How do you grip a small greasy patch surrounded by charges? That is the problem posed by this site on a bacterial addiction module toxin of the RelE/StbE family. Its mostly helical surface mixes prolines, isoleucines, a leucine and a tryptophan with lysines, glutamates and an arginine, whose charged tips need either water or a polar partner.

The target sequence: MDSYQISWKASAKKELRKIQPQIIPKIIEVVESLAADPYPNGCKKMAGMSSTYRIRKGKYRIIYSVLKNALIIEIIRVGHRQNIYE

The starting design, a 94-residue minibinder: HKESEEEKGDRLFAEARRYALAVLTLFKLWKNDPDKKEARGALKLGYTHAKKSKKTLKELAREAGASREVMRLGRRLFRFVLRLMRRIRRVLRQ

Co-folded model of the target and the binder:
């Protein structure tokens, strides 16, 4: 079974470092699990965006794209849902 | 329902592993960033999580009801976390 490589956009890296320290490991656990399962239960495709999905962890959301041909998952945004969609 | 002693051992190991995974991810984010100076924040944050993993593993080591397998896995993770902490400290001193 092929495994995806996780890549982080610069903005997502900065957002991750601003998340409450006790939440960061939970976010990372979700992100790293995408390598083996890019479409876990609870993920939703983002309307109007190509191959872009969101998944929830508590009050936090992770927005990512799946680059199937390259076997890359790109982490676009991470953060509290209020901060992402405001 | 009340958490058993074995369940507590499993939870502590899972927590420590989650912290250790965060350290690894943050270390890789620093290592692969072309701007090492700007990315040092990731290492400092990683070190904070490594300390939490270490603390949680010390707590696990004191759990009389943890399974033998969980205790073995915990000791292996502890050694890994200590090695990673030393590596991060060397980088942060530069």
């Amino acid at each position: 079974m092929d495994s995806y490589q996780i890549s982080w956009k610069a903005s997502a890296k900065k957002e991750l470092r601003k998340i409450q320290p006790q939440i960061i490991p939970k976010i990372i656990e979700v992100v790293e699990s995408l390598a083996a399962d890019p479409y876990p239960n609870g993920c939703k495709k983002m309307a109007g965006m190509s191959s872009t999905y969101r998944i929830r962890k508590g009050k936090y959301r992770i927005i990512y794209s799946v680059l199937k041909n390259a076997l890359i998952i790109e982490i676009i945004r991470v953060g509290h849902r209020q901060n992402i969609y405001e | 329902h009340k958490e058993s002693e074995e369940e507590k051992g499993d939870r502590l190991f899972a927590e420590a592993r989650r912290y250790a995974l965060a350290v690894l991810t943050l270390f890789k984010l620093w290592k692969n960033d072309p701007d090492k100076k700007e990315a040092r924040g990731a290492l400092k944050l990683g070190y904070t999580h490594a300390k939490k993993s270490k603390k949680t593993l010390k707590e696990l080591a004191r759990e009389a009801g943890a399974s033998r397998e969980v205790m073995r896995l915990g000791r292996r993770l502890f050694r890994f976390v200590l090695r990673l902490m030393r590596r991060i400290r060397r980088v942060l001193r530069q």

All structures and binding outcomes here are computed predictions, not measurements. Each variant makes one swap in the parent, meaning the best design so far, and is compared with it.

## L29A

Swapping L29 on the binder's first helix for alanine sharply lowers predicted affinity. The leucine rests against the target's W8 and K13, whereas the variant has no reliable bound arrangement. Alanine is probably too short to reach the tryptophan ring and the lysine's hydrocarbon stem.

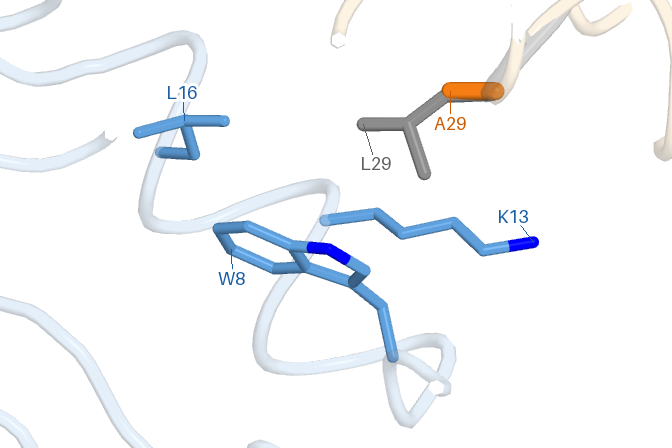
L29A laid onto the parent's pose, with the old side chain in gray, the new one in orange and target residues W8, K13 and L16 in blue. These views use one predicted model apiece and draw its polar contacts as dashes; some don't hold up in repeat predictions, and the text doesn't count them.

## T25M

Modelled engagement of the target falls steeply with T25M, one turn back along the helix. Threonine does two jobs here, touching the target's I28 and hydrogen bonding to its E32. The variant cannot be placed with confidence, perhaps because methionine needs more room and has no hydroxyl to offer.

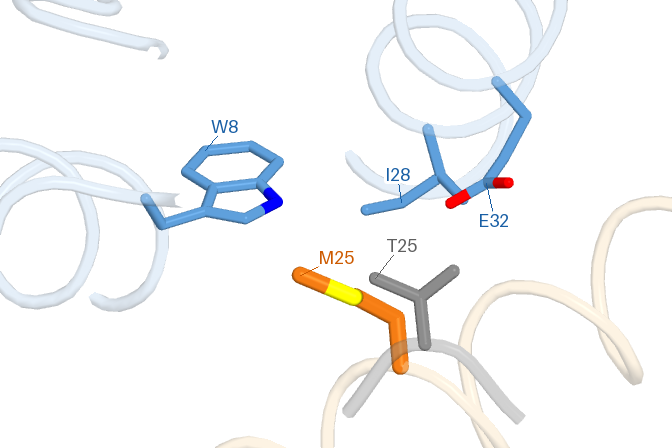
T25M with target residues W8, I28 and E32.

## L45E

The expectation is that L45E, on the binder's second helix, weakens binding. Leucine lies against the target's R17 and I24, and no convincing complex emerges with glutamate. An acid could in principle pair with the arginine, but putting a charge beside the isoleucine may cost more than it returns.

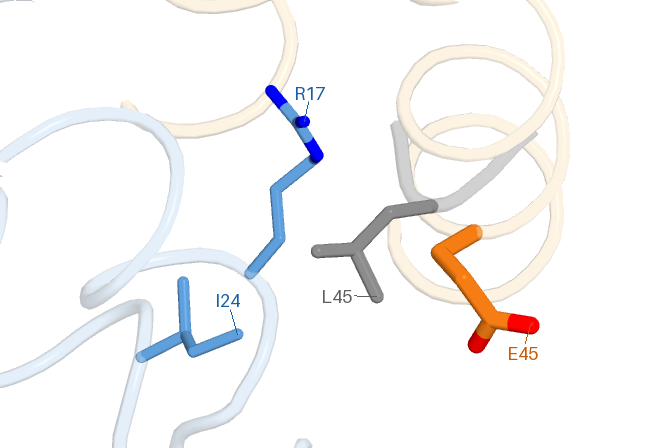
L45E laid onto the parent's pose, beside target residues R17 and I24.

## L21Y

The predicted effect of L21Y, on the first helix, is unfavorable for binding. Leucine fits among the target's I28, E29 and E32, while the tyrosine variant's position on the target is uncertain. A broad, rigid ring may suit this space less well than a branched aliphatic chain.

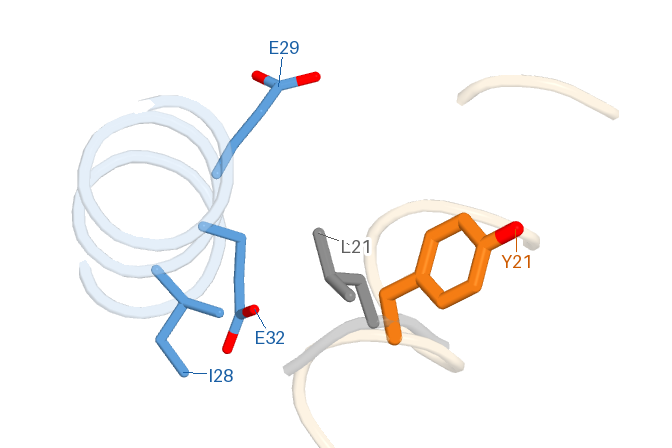
L21Y with target residues I28, E29 and E32.

## R18G

In models of the complex, the R18G variant binds about as favorably as the parent, which stays in place. This first-helix arginine lies across the target's P25, K26 and E29 and forms a salt bridge with E29. Glycine only grazes P25.

Elsewhere, the binder's T25 loses its hydrogen bond to target E32, and its H49 leaves target I24. In exchange, the binder's L29 backbone hydrogen bonds to target K13, and its W30 meets target K13 and K14. The gains may offset the losses.

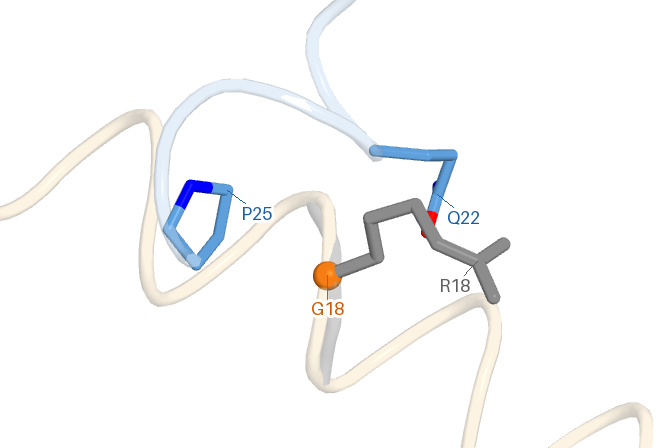
R18G with the old binder laid onto the new pose, beside target residues Q22 and P25.

## L29R

L29R is flagged as probably far looser than the parent. The leucine's fit against target W8 and K13 gives way to a complex with no dependable structure. Arginine has the length that alanine lacks, but it brings positive charge toward a lysine. Together, the two swaps suggest a need for uncharged, hydrophobic bulk.

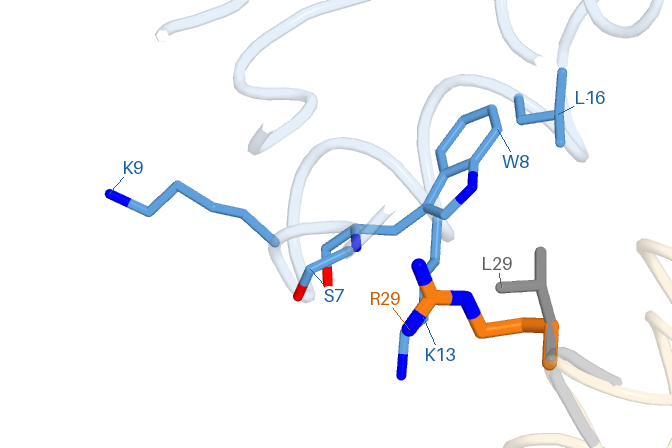
L29R laid onto the parent's pose, with target residues including W8, K9 and K13.

## L21F

As a result of L21F, computed affinity decreases. Phenylalanine keeps no consistent hold on the target where leucine touches I28, E29 and E32, and the binder's R18 also stops resting against target K26 and E29. Since tyrosine fares poorly too, the ring is a likelier culprit than the hydroxyl.

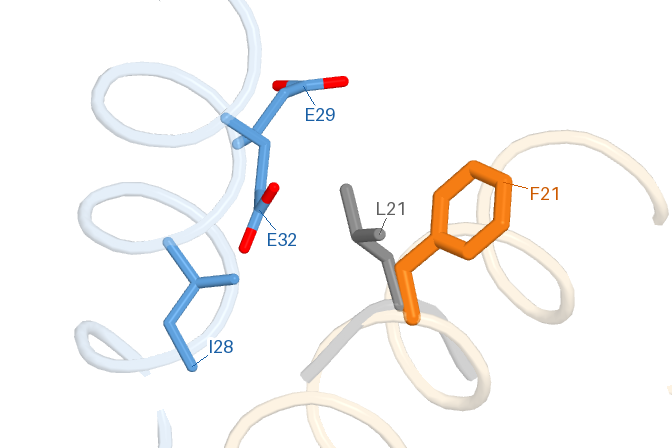
L21F with target residues I28, E29 and E32.

## A42Q

Predicted engagement of the target strengthens with A42Q, on the second helix. Alanine only brushes the target's R17. Glutamine lies against it and also hydrogen bonds to the backbone of target K13, so its reach and amide tip plausibly help in this setting. This variant becomes the parent.

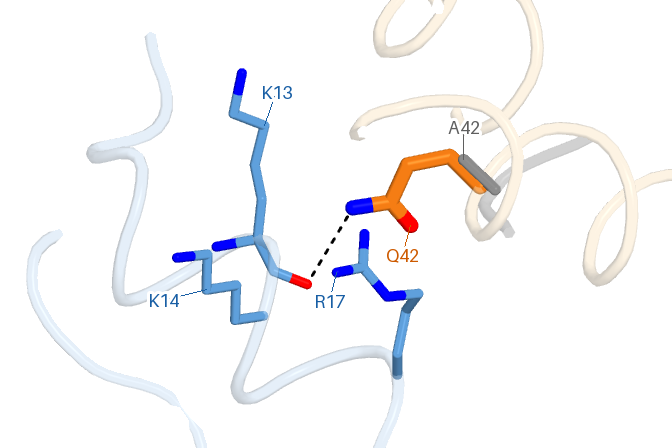
A42Q with target residues K13, K14 and R17.

## G41D

G41D, one position earlier, is expected to weaken binding greatly. Glycine makes only glancing contact with the target's R17, and the aspartate variant finds no clear way to sit on the target. An acid near an arginine sounds attractive, and the contacts do not explain the loss. There may be little room for a side chain here.

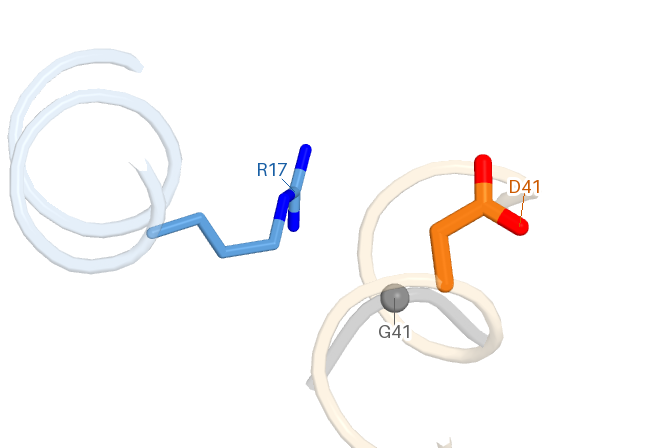
G41D laid onto the parent's pose, beside target residue R17.

## H49Y

For H49Y, on the second helix, the computed effect on binding is favorable. Both histidine and tyrosine hydrogen bond to the backbone of target P21 and nestle against P21, I24 and P25. The binder's L45 actually loses touch with target R17 and I24, so the contacts alone do not explain the gain. Perhaps the larger ring covers this nonpolar patch better. The parent now carries A42Q and H49Y.

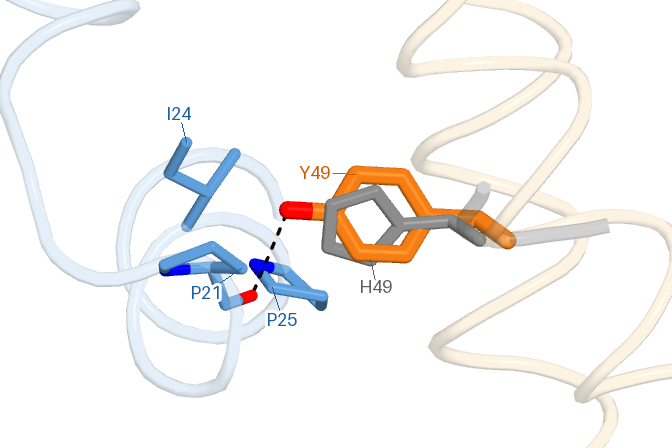
H49Y with target residues P21, I24 and P25.

## L26G

Modelled with the target, the L26G variant binds far less favorably than the parent. This first-helix leucine leans on target I28, and with glycine the complex is no longer well defined. Besides removing hydrophobic surface, glycine may loosen the helix that presents much of the interface.

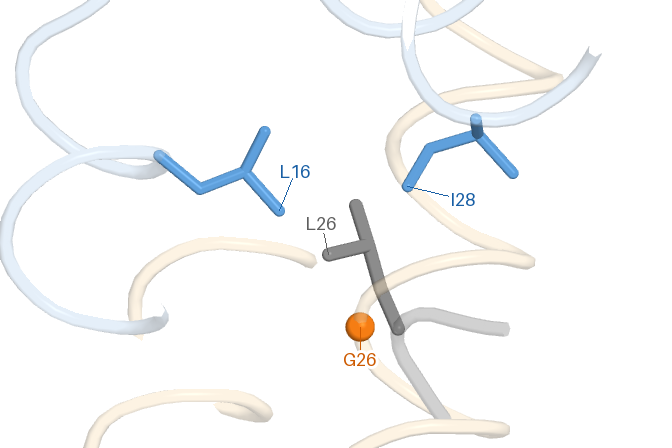
L26G with target residues L16 and I28.

## A22F

A22F is predicted to bind far more loosely than the parent. The first-helix alanine sets its methyl group against the target's P25, while the phenylalanine variant has no trustworthy placement. Where so short a side chain already reaches the target, a large ring probably wedges the proteins apart.

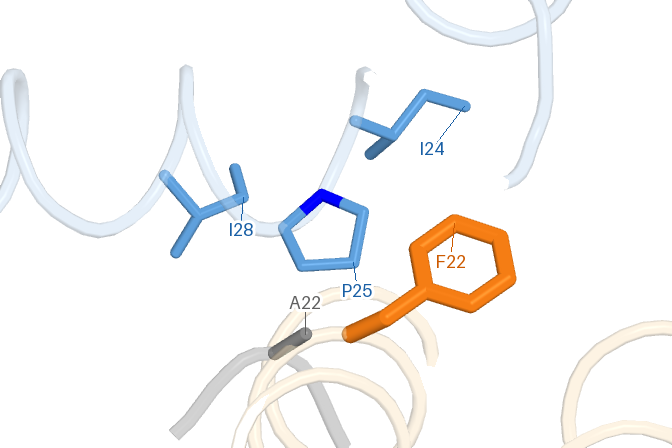
A22F with target residues I24, P25 and I28.

## Q42V

With Q42V, predicted affinity roughly holds. Valine still touches the target's R17, but cannot make glutamine's hydrogen bond to the K13 backbone. The binder's D33 also loses its salt bridge to target K13, while its L21 gains contact with target E29. The glutamine's hydrogen bond seems dispensable here, though with no clear gain the parent keeps Q42.

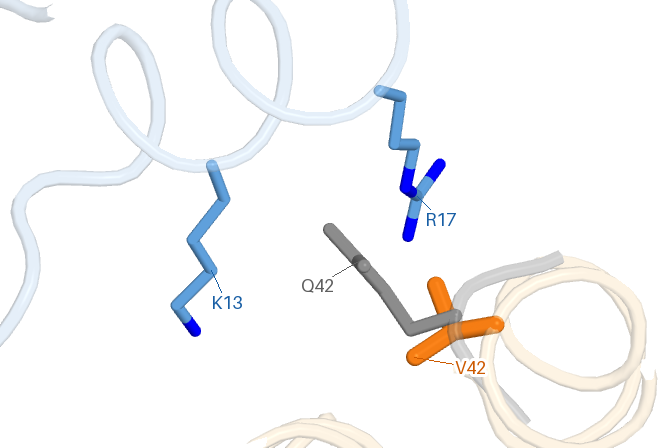
Q42V with target residues K13 and R17.

## Q42A

Computed engagement of the target intensifies with Q42A, which restores the original residue. Alanine gives up the hydrogen bond to the target's K13 backbone but stays against R17. The binder's L29 backbone now hydrogen bonds to target K13, and its W30 settles onto target K13 and R17, although its L26 parts from target I28.

Glutamine thus wins alongside H49, and alanine wins alongside Y49. One reading is that, with the tyrosine present, a small residue lets the end of the first helix sit closer to the target. Alanine is carried forward.

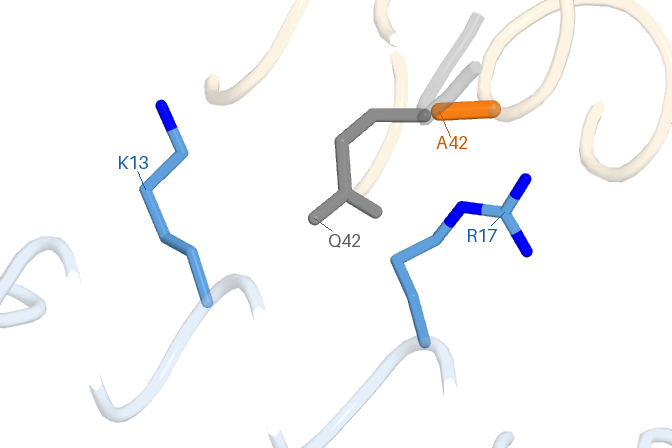
Q42A with target residues K13 and R17.

## R18W

The prediction is that R18W weakens binding severely. Tryptophan touches the same target residues as arginine, P25, K26 and E29, but the salt bridge to E29 becomes a hydrogen bond. The binder's L21 even gains contact with target I28. Lost charge is an incomplete explanation, since glycine is tolerated in an earlier parent. A bulky ring may be awkward among these charged neighbors.

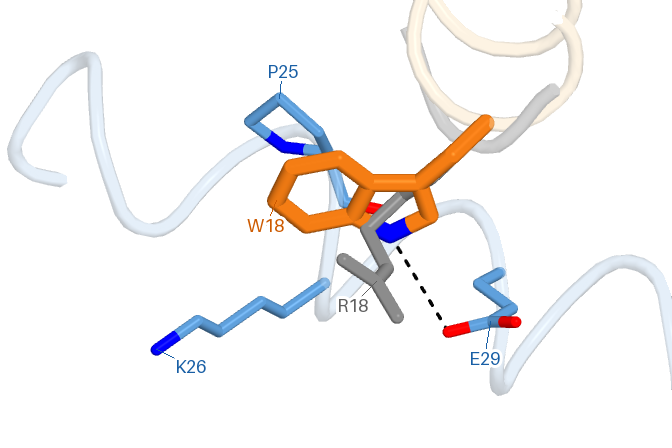
R18W with target residues P25, K26 and E29.

## R18E

The modelled effect of R18E on binding is strongly unfavorable. Where arginine pairs with the target's E29, glutamate pairs with K26 and touches Q22, and the binder shifts. Its Y19 and A22 move from target P25 to P21, its L21 meets P25, and its T25 loses the hydrogen bond to target E32. The new salt bridge appears to come at the price of the helix's alignment.

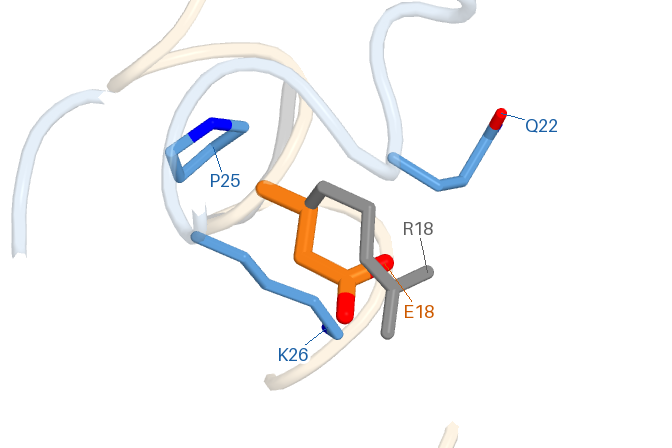
R18E with the old binder laid onto the new pose, beside target residues Q22, P25 and K26.

## W30V

In the computed complex, the W30V variant binds less favorably than the parent. Near the end of the first helix, tryptophan lies against the target's K13 and R17, whose long, positively charged side chains suit an aromatic face. Valine makes no lasting contact, probably for lack of reach, and the binder's D33 loses its salt bridge to target K13.

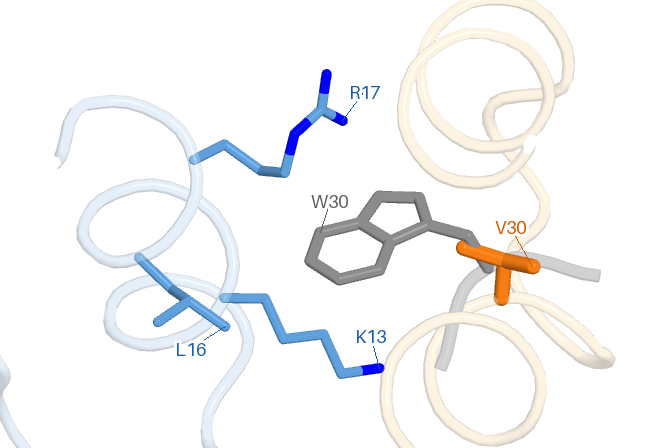
W30V with target residues K13, L16 and R17.

## What this target wants

The best design differs from the start only by H49Y, since position 42 returns to alanine. It is predicted to bind far better than the start, with a confidently modelled interface.

Its sequence: HKESEEEKGDRLFAEARRYALAVLTLFKLWKNDPDKKEARGALKLGYTYAKKSKKTLKELAREAGASREVMRLGRRLFRFVLRLMRRIRRVLRQ

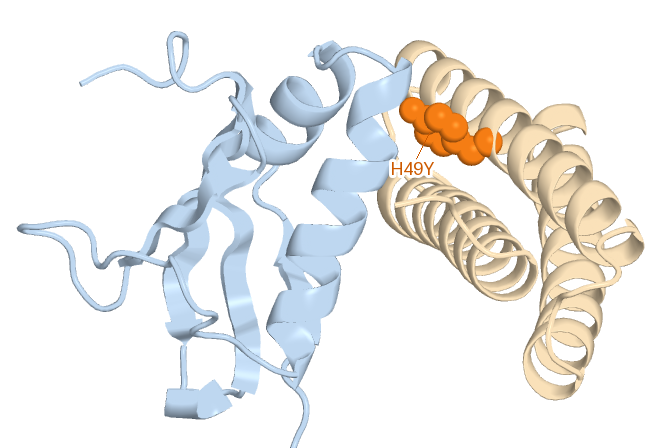
The whole final complex, with the target in pale blue, the binder in pale orange and the H49Y side chain as orange spheres.

The predictions favor a close fit over the target's nonpolar patch. On the binder's first helix, that means a small A22 against target P25, a T25 that touches target I28 and hydrogen bonds to E32, and a hydrophobic L29 against target W8 and K13. Leucine is also preferred at 21 and 26. On the second helix, Y49 covers target P21, I24 and P25 while bonding to the P21 backbone.

At the charged rim, the models favor the binder's broad W30 ring across target K13 and R17, with a small A42 nearby once Y49 is present. The binder's D33 and E38 form salt bridges with K13 and R17 respectively, though neither acid is tested by a swap. Its R18 pairs with target E29, a position where glycine is tolerated in the starting design.

The predictions argue against rings at 18, 21 and 22, methionine at 25, and trimming 26, 29 or 30. They also disfavor arginine at 29 and acids at 18, 41 and 45, even though each of those acids has a positive target residue nearby.